Side-chain edits in a minibinder against bacterial dUTP diphosphatase

The target is a bacterial dUTP diphosphatase: MSDLTTLTIRFHPLHDDVAVPRRATEGSAGYDLAAYLRGGEARVATAGGVTPRPAAVSDGEWRVTLEPGERALIPLGFKAQLPSGFEAQVRPRSGTSFRKGLEIPNAPGTIDADFPDEWMVIVRNGTDAPMHITHGERIAQVVFARYAVLEWERAEVAVSTDRVGGFGST

The starting design is a minibinder of 64 residues: MRERMRELGVSEDAIFIFLLVYDQYLDKMDDPEARERMIRLMAKNFNITPEQVREMYRIHKESE

Co-folded model of the target and the binder:
């Protein structure tokens, strides 16, 4: 059992060469998410439907090519389980979005603590030219957040004062 | 199929994302509880209603 005061994410790599996501810097809230495409494929949505697009070796690198506007589900090669009360929020990396034009429509942009399957990132080629996604390329980041579950009460919302003041008067 | 989904008032991104989620997860989910969790997850992630996702699921199933 890990230290009871330490928050732990359980990490299950699906391949021998999948590394634990790392923060970009010690002060960063986000952990970089890398595409896993070695010997694999993306799922690509086109006008004709969803089809597997196998990664191909080019210049010694496994790559999938997305045509302009195509959306794809990119595997990350791992499963993870968050502590109860936390969610994962998948976000674009600013450099990747700005320079490469890789968009993240962000579905699923929120991953629940008990999501049981391989983590994947949905991307879109936001440019007017073919775009390569390379195995090991950092294509997104994830931030972890504690969330609250609240009960909504239908009630009158009153200014809380028993004196004449800045919020209201009697 | 996609034309019928457009009539639900969801974005093109939501339709394509639904198709990816269907292909990867929903197509093979027999457990109704697991399916409902995935439907709600997609609804949350694309800021659409679970009912809109359920309608896309129904439309897709009818197209098979």
């Amino acid at each position: 059992m890990s230290d009871l005061t330490t928050l732990t994410i359980r990490f299950h790599p699906l391949h021998d060469d999948v590394a634990v996501p790392r923060r970009a810097t010690e002060g960063s809230a986000g952990y970089d998410l890398a595409a896993y495409l070695r010997g694999g494929e993306a799922r690509v949505a086109t006008a004709g439907g969803v089809t597997p697009r196998p990664a191909a070796v080019s210049d010694g690198e496994w790559r999938v090519t997305l045509e302009p506007g195509e959306r794809a589900l990119i595997p990350l090669g791992f499963k993870a389980q968050l502590p109860s009360g936390f969610e994962a929020q998948v976000r674009p990396r600013s450099g990747t979005s700005f320079r490469k034009g890789l968009e993240i429509p962000n579905a699923p942009g929120t991953i629940d603590a008990d999501f049981p399957d391989e983590w994947m990132v949905i991307v879109r080629n936001g440019t007017d030219a073919p775009m390569h996604i390379t195995h090991g390329e950092r294509i997104a980041q994830v931030v972890f957040a504690r969330y609250a579950v609240l009960e909504w009460e239908r009630a009158e919302v009153a200014v809380s004062t028993d004196r004449v003041g800045g919020f209201g008067s009697t | 199929m996609r034309e019928r989904m457009r009539e639900l008032g969801v974005s093109e991104d939501a339709i394509f994302i639904f198709l990816l989620v269907y292909d990867q997860y929903l197509d093979k989910m027999d457990d109704p509880e697991a399916r409902e969790r995935m439907i709600r997850l997609m609804a949350k992630n694309f800021n659409i209603t679970p009912e809109q996702v359920r309608e896309m699921y129904r439309i897709h199933k009818e197209s098979e």

All structures and effects on binding described here are computed from a model of the interface, and none is measured.

The first trial changes the binder's D to W at position 13 and L to S at position 20, both in helix 2. D13 forms a salt bridge with target R71, while L20 lies against target R43, V44, A45, V50, R71 and A72. Against the target, this form is predicted to perform worse than the starting design, which remains the baseline. It cannot be placed reliably. Losing either the charge pair or the nonpolar packing could be responsible.

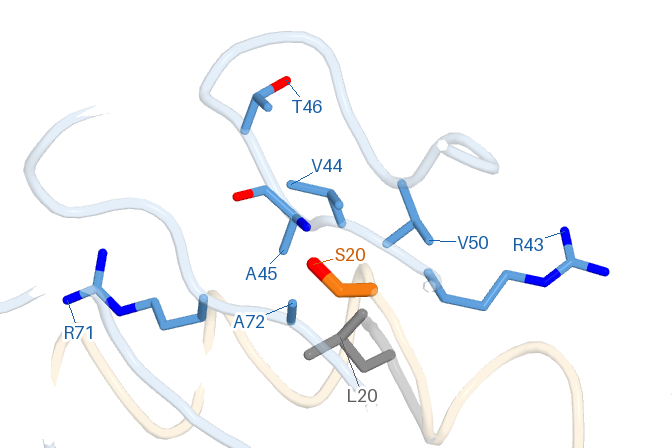
L to S at position 20 is shown near target R43, V50 and R71, with the old side chain gray, the new one orange and target residues blue. The close-ups each come from a single predicted structure, whose polar contacts are dashed; some don't hold up in repeat predictions, and the text doesn't count them.

The second trial changes E to Y at position 12 and R to H at position 37. E12, in helix 2, has no lasting target contact, whereas R37, in helix 3, pairs with target D114. The edits seem to leave predicted affinity lower than the baseline's. No dependable pose emerges. A shorter, mostly neutral histidine probably cannot sustain the salt bridge, though the tyrosine may also contribute.

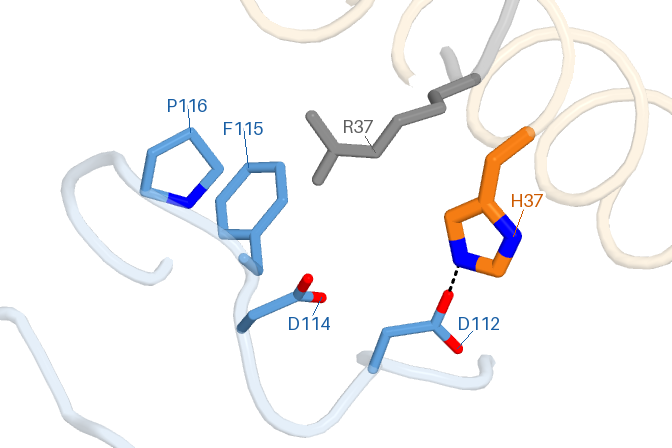
R to H at position 37 is shown with target D112, D114, F115 and P116.

The third trial changes I to M at position 17, in helix 2, and L to M at position 41, in helix 3. The old residues touch target I122 and F115, respectively. The binder bearing both methionines is predicted to stick better than the baseline, and replaces it. Both contacts persist, and M17 also reaches target A107. The pose shifts, bringing binder L19 against target R43 and V50 and separating binder D13 from target R71. Flexible methionine may fit these nonpolar patches better, but neither edit can be credited alone.

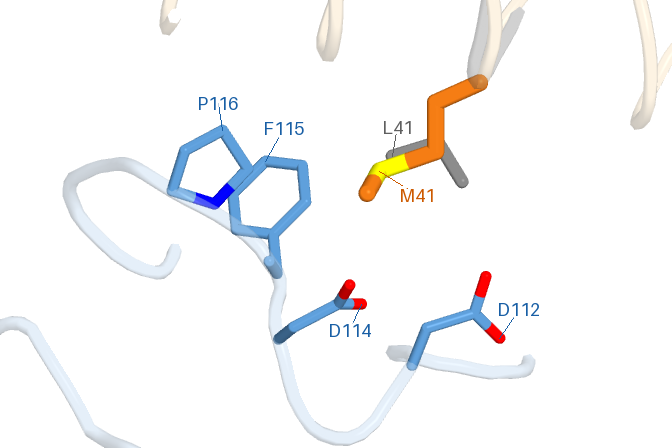
L to M at position 41 is shown with target D112, D114, F115 and P116.

The fourth trial changes L to H at position 20 and D to Q at position 23, both in helix 2. L20 now touches target R43, V50, L73 and I122, and D23 forms a salt bridge with that same arginine. This form is predicted to perform far worse than the baseline. Its placement is uncertain, plausibly because a polar ring enters a nonpolar contact just as a neighbouring charge pair disappears.

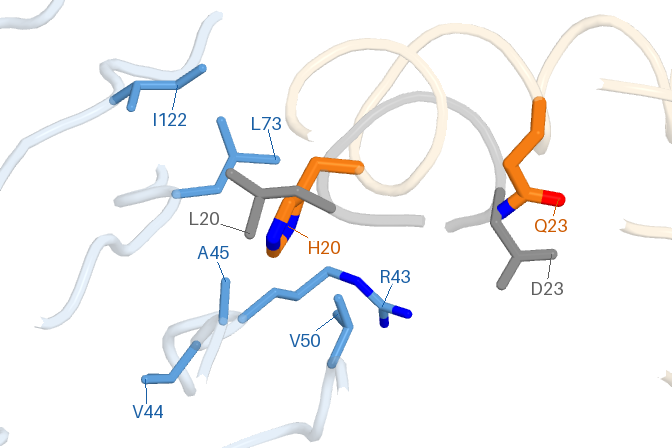
L to H at position 20 and D to Q at position 23 are shown with target R43, V50, L73 and I122.

The fifth trial changes M to H at position 29, a loop residue resting on target P116 and D117. It would seem that the edit leaves computed affinity lower than the baseline's. H29 makes a hydrogen bond to target D117 but gives up the packing, which suggests that the polar contact does not repay the loss.

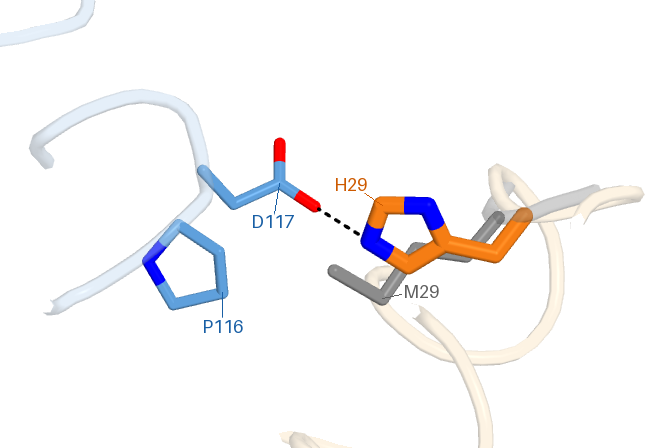
M to H at position 29 is shown with target P116 and D117.

The sixth trial changes Y to V at position 25, in helix 2. The tyrosine lies against target F115, D117 and M120 and hydrogen-bonds to the backbone of target E118. The binder bearing valine is expected to stick far less well than the baseline. It has no reliable pose, probably because valine offers neither the broad ring nor the hydroxyl.

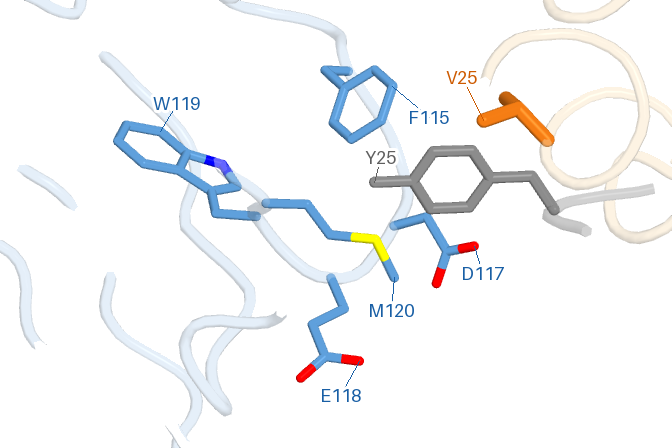
Y to V at position 25 is shown with target F115, D117, E118 and M120.

The seventh trial changes H to K at position 60, in helix 4, where the histidine makes no consistent target contact. Against the target, the lysine form is predicted to perform far better, and it becomes the baseline. K60 makes no consistent contact either, but the pose shifts. Binder R2 engages target A47 and binder D13 regains target R71, while binder L19 loses its contacts with target R43 and V50. The contacts do not explain how this distant edit acts.

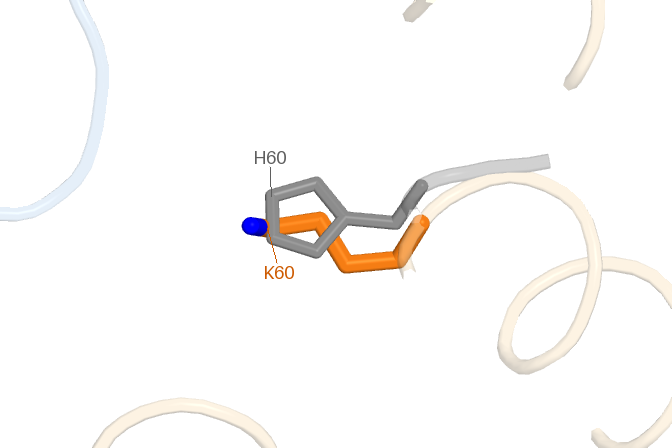
H to K at position 60 is shown, with no target residue near enough to draw.

The eighth trial changes D to E at position 13 and F to V at position 46. D13 pairs with target R71, and F46, in helix 3, only grazes target N106 and I122. The edits appear to leave predicted affinity far below the baseline's. E13 keeps the salt bridge and adds target P105, but V46 has no stable contact, and binder M17, L20 and D23 each lose some packing. The phenylalanine may support the surrounding interface, although its effect is not isolated.

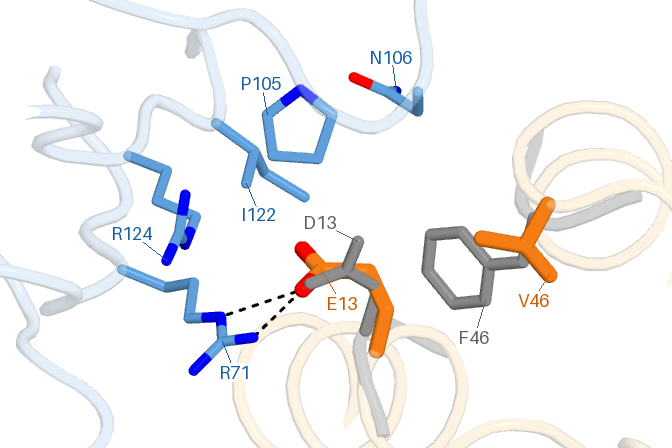
D to E at position 13 and F to V at position 46 are shown with target R71, P105, N106 and I122.

The ninth trial combines D to E at position 13 with A to V at position 14. D13 again starts paired with target R71, and its neighbour A14 has no regular target partner. The binder bearing these edits is predicted to stick better than the baseline, and both are carried forward. E13 bridges to target R71 and R124 and touches P105, while V14 gains no partner. Glutamate's longer reach is a plausible cause, though V14 may contribute. The result also points to V46 as the likelier liability in the preceding trial.

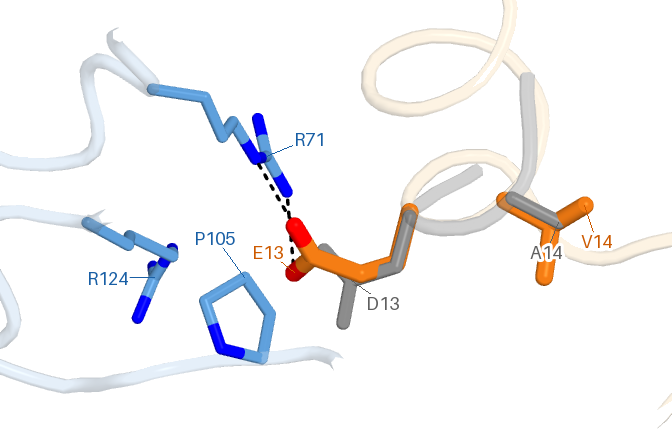
D to E at position 13 and A to V at position 14 are shown with target R71, P105 and R124.

The tenth trial changes R to N at position 2 and L to K at position 20. R2, in helix 1, touches target A47 and hydrogen-bonds to its backbone. L20 sits among target strand residues including V44, A45, V50 and L73. This form is predicted to perform far worse than the baseline. No clear pose results. Lysine would bring positive charge near target R43 and R71, and the shorter asparagine may fall short of target A47.

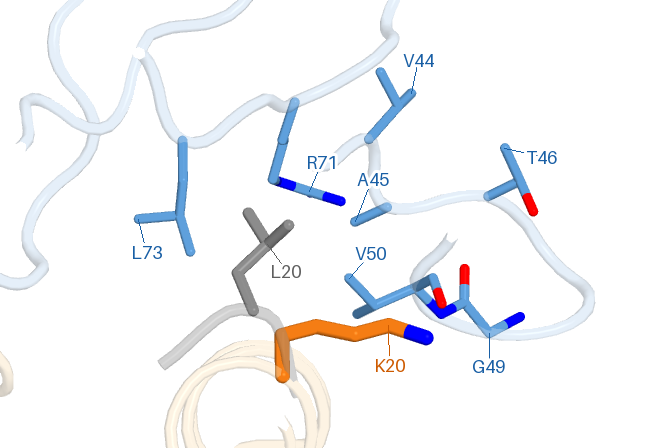
L to K at position 20 is shown with target V44, A45, V50, R71 and L73.

The eleventh trial changes N to L at position 45, in helix 3. The asparagine lies against target G109 and T110 and hydrogen-bonds to target N106 and the T110 backbone. It would seem that the edit leaves modelled affinity far lower than the baseline's. L45 retains the packing but neither bond, so the amide's polarity probably matters more than its bulk.

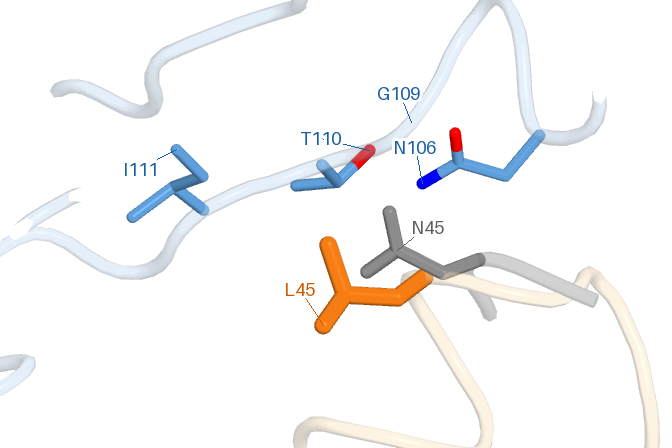
N to L at position 45 is shown with target N106, G109, T110 and I111.

The twelfth trial changes M to Y at position 41 and F to V at position 46. M41 contacts target I111, D112 and F115, while F46 brushes target N106 and I122. The binder bearing this pair is expected to stick far less well than the baseline. Y41 adds target P108 and T110, bonding to the latter's backbone, and V46 meets target A107. However, binder N45 loses its bond to target N106, and binder D23 its packing against target R43. The bulkier tyrosine, the missing phenylalanine or both may unsettle these contacts.

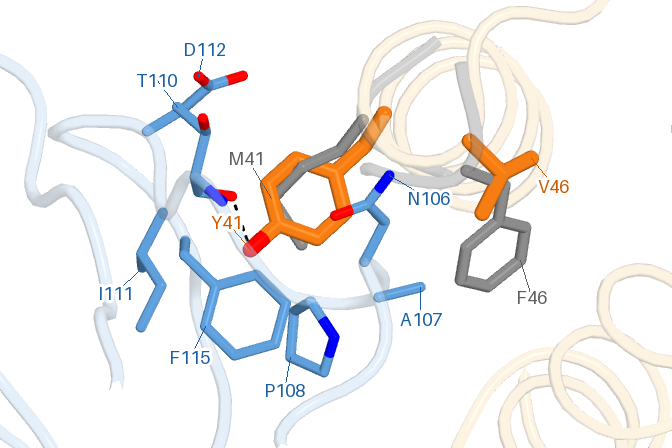
M to Y at position 41 and F to V at position 46 are shown with target A107, P108, T110 and F115.

The thirteenth trial changes Q to Y at position 24, in helix 2, where glutamine rests on target L73 and M120. The tyrosine form is predicted to perform on a par with the baseline, which is retained. Y24 keeps both contacts and adds a hydrogen bond to target E118, and binder R2 gains one to the backbone of target T46. These bonds may do little more than replace bonds to water.

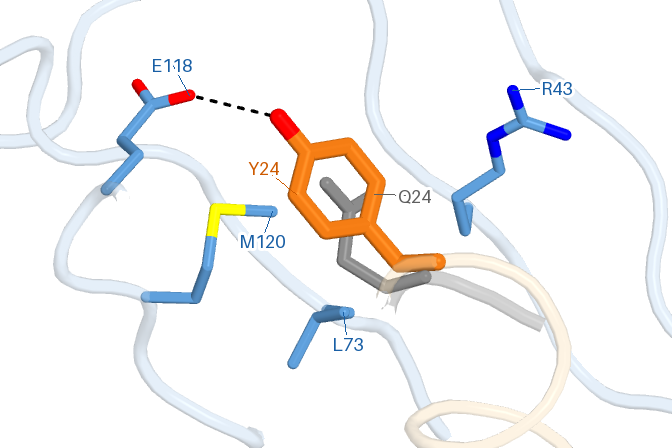
Q to Y at position 24 is shown with target L73, E118 and M120.

The fourteenth trial changes D to S at position 23 and N to G at position 45. D23 pairs with target R43 and touches target V50, while N45 bonds to target N106 and T110. The edits seem to leave computed affinity far below the baseline's. The variant cannot be positioned with confidence. Both edits probably remove polar anchors, and glycine may also loosen helix 3.

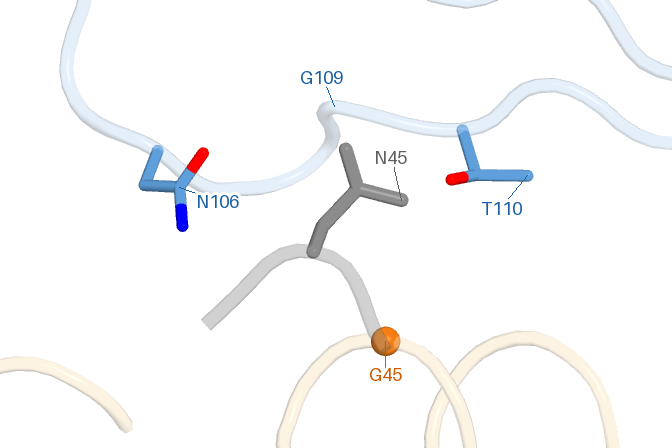
N to G at position 45 is shown with target N106, G109 and T110.

The fifteenth trial changes N to H at position 45, again replacing the amide that bonds to target N106 and T110. The binder bearing histidine is predicted to stick far less well than the baseline. H45 still touches target G109 and bonds to the T110 backbone, but loses the N106 bond and the T110 packing. Polarity alone thus appears insufficient without asparagine's geometry.

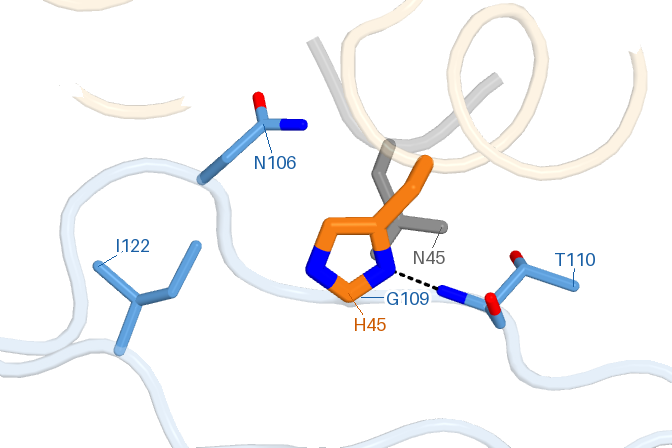
N to H at position 45 is shown with target N106, G109, T110 and I122.

The sixteenth trial changes L to T at position 20 and Y to N at position 25. L20 covers the target strands around V50 and L73, and Y25 contacts target F115, D117, E118 and M120. Against the target, this form is predicted to perform far worse than the baseline. No trustworthy pose is found, presumably because the smaller polar residues cover both patches poorly.

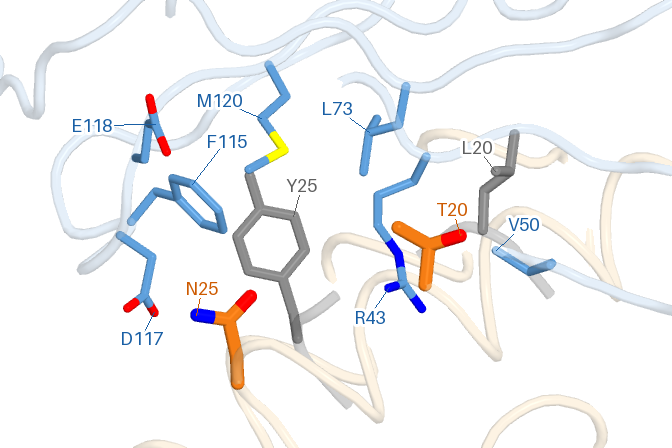
L to T at position 20 and Y to N at position 25 are shown with target V50, L73, F115 and M120.

The best design overall comes from the ninth trial. It carries E13, V14, M17, M41 and K60 and is predicted to bind far better than the starting design.

Its sequence is: MRERMRELGVSEEVIFMFLLVYDQYLDKMDDPEARERMIRMMAKNFNITPEQVREMYRIKKESE

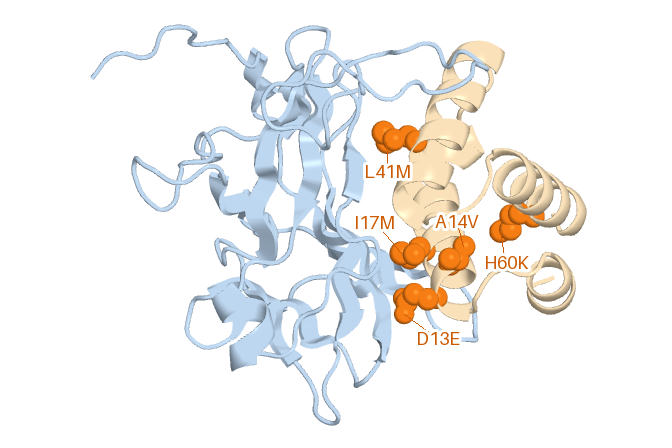
The final complex is shown with the target pale blue, the binder pale orange and the side chains that differ from the start as orange spheres.

Taken together, the predictions favor an interface carried by binder helices 2 and 3. Single edits argue most clearly for tyrosine at position 25, against target F115 and M120, and asparagine at position 45, bonded to target N106 and T110. They also favor methionine over histidine at position 29 and, for unclear reasons, lysine at position 60. Paired edits suggest leucine at position 20, flexible nonpolar residues at positions 17 and 41, and phenylalanine at position 46. They likewise support acidic residues facing the target's arginines, with binder E13 opposite R71 and R124 and binder D23 opposite R43. The predictions disfavor polar or charged residues at position 20, small replacements for the aromatic rings at positions 25 and 46, and new hydrogen bonds gained at the expense of existing contacts.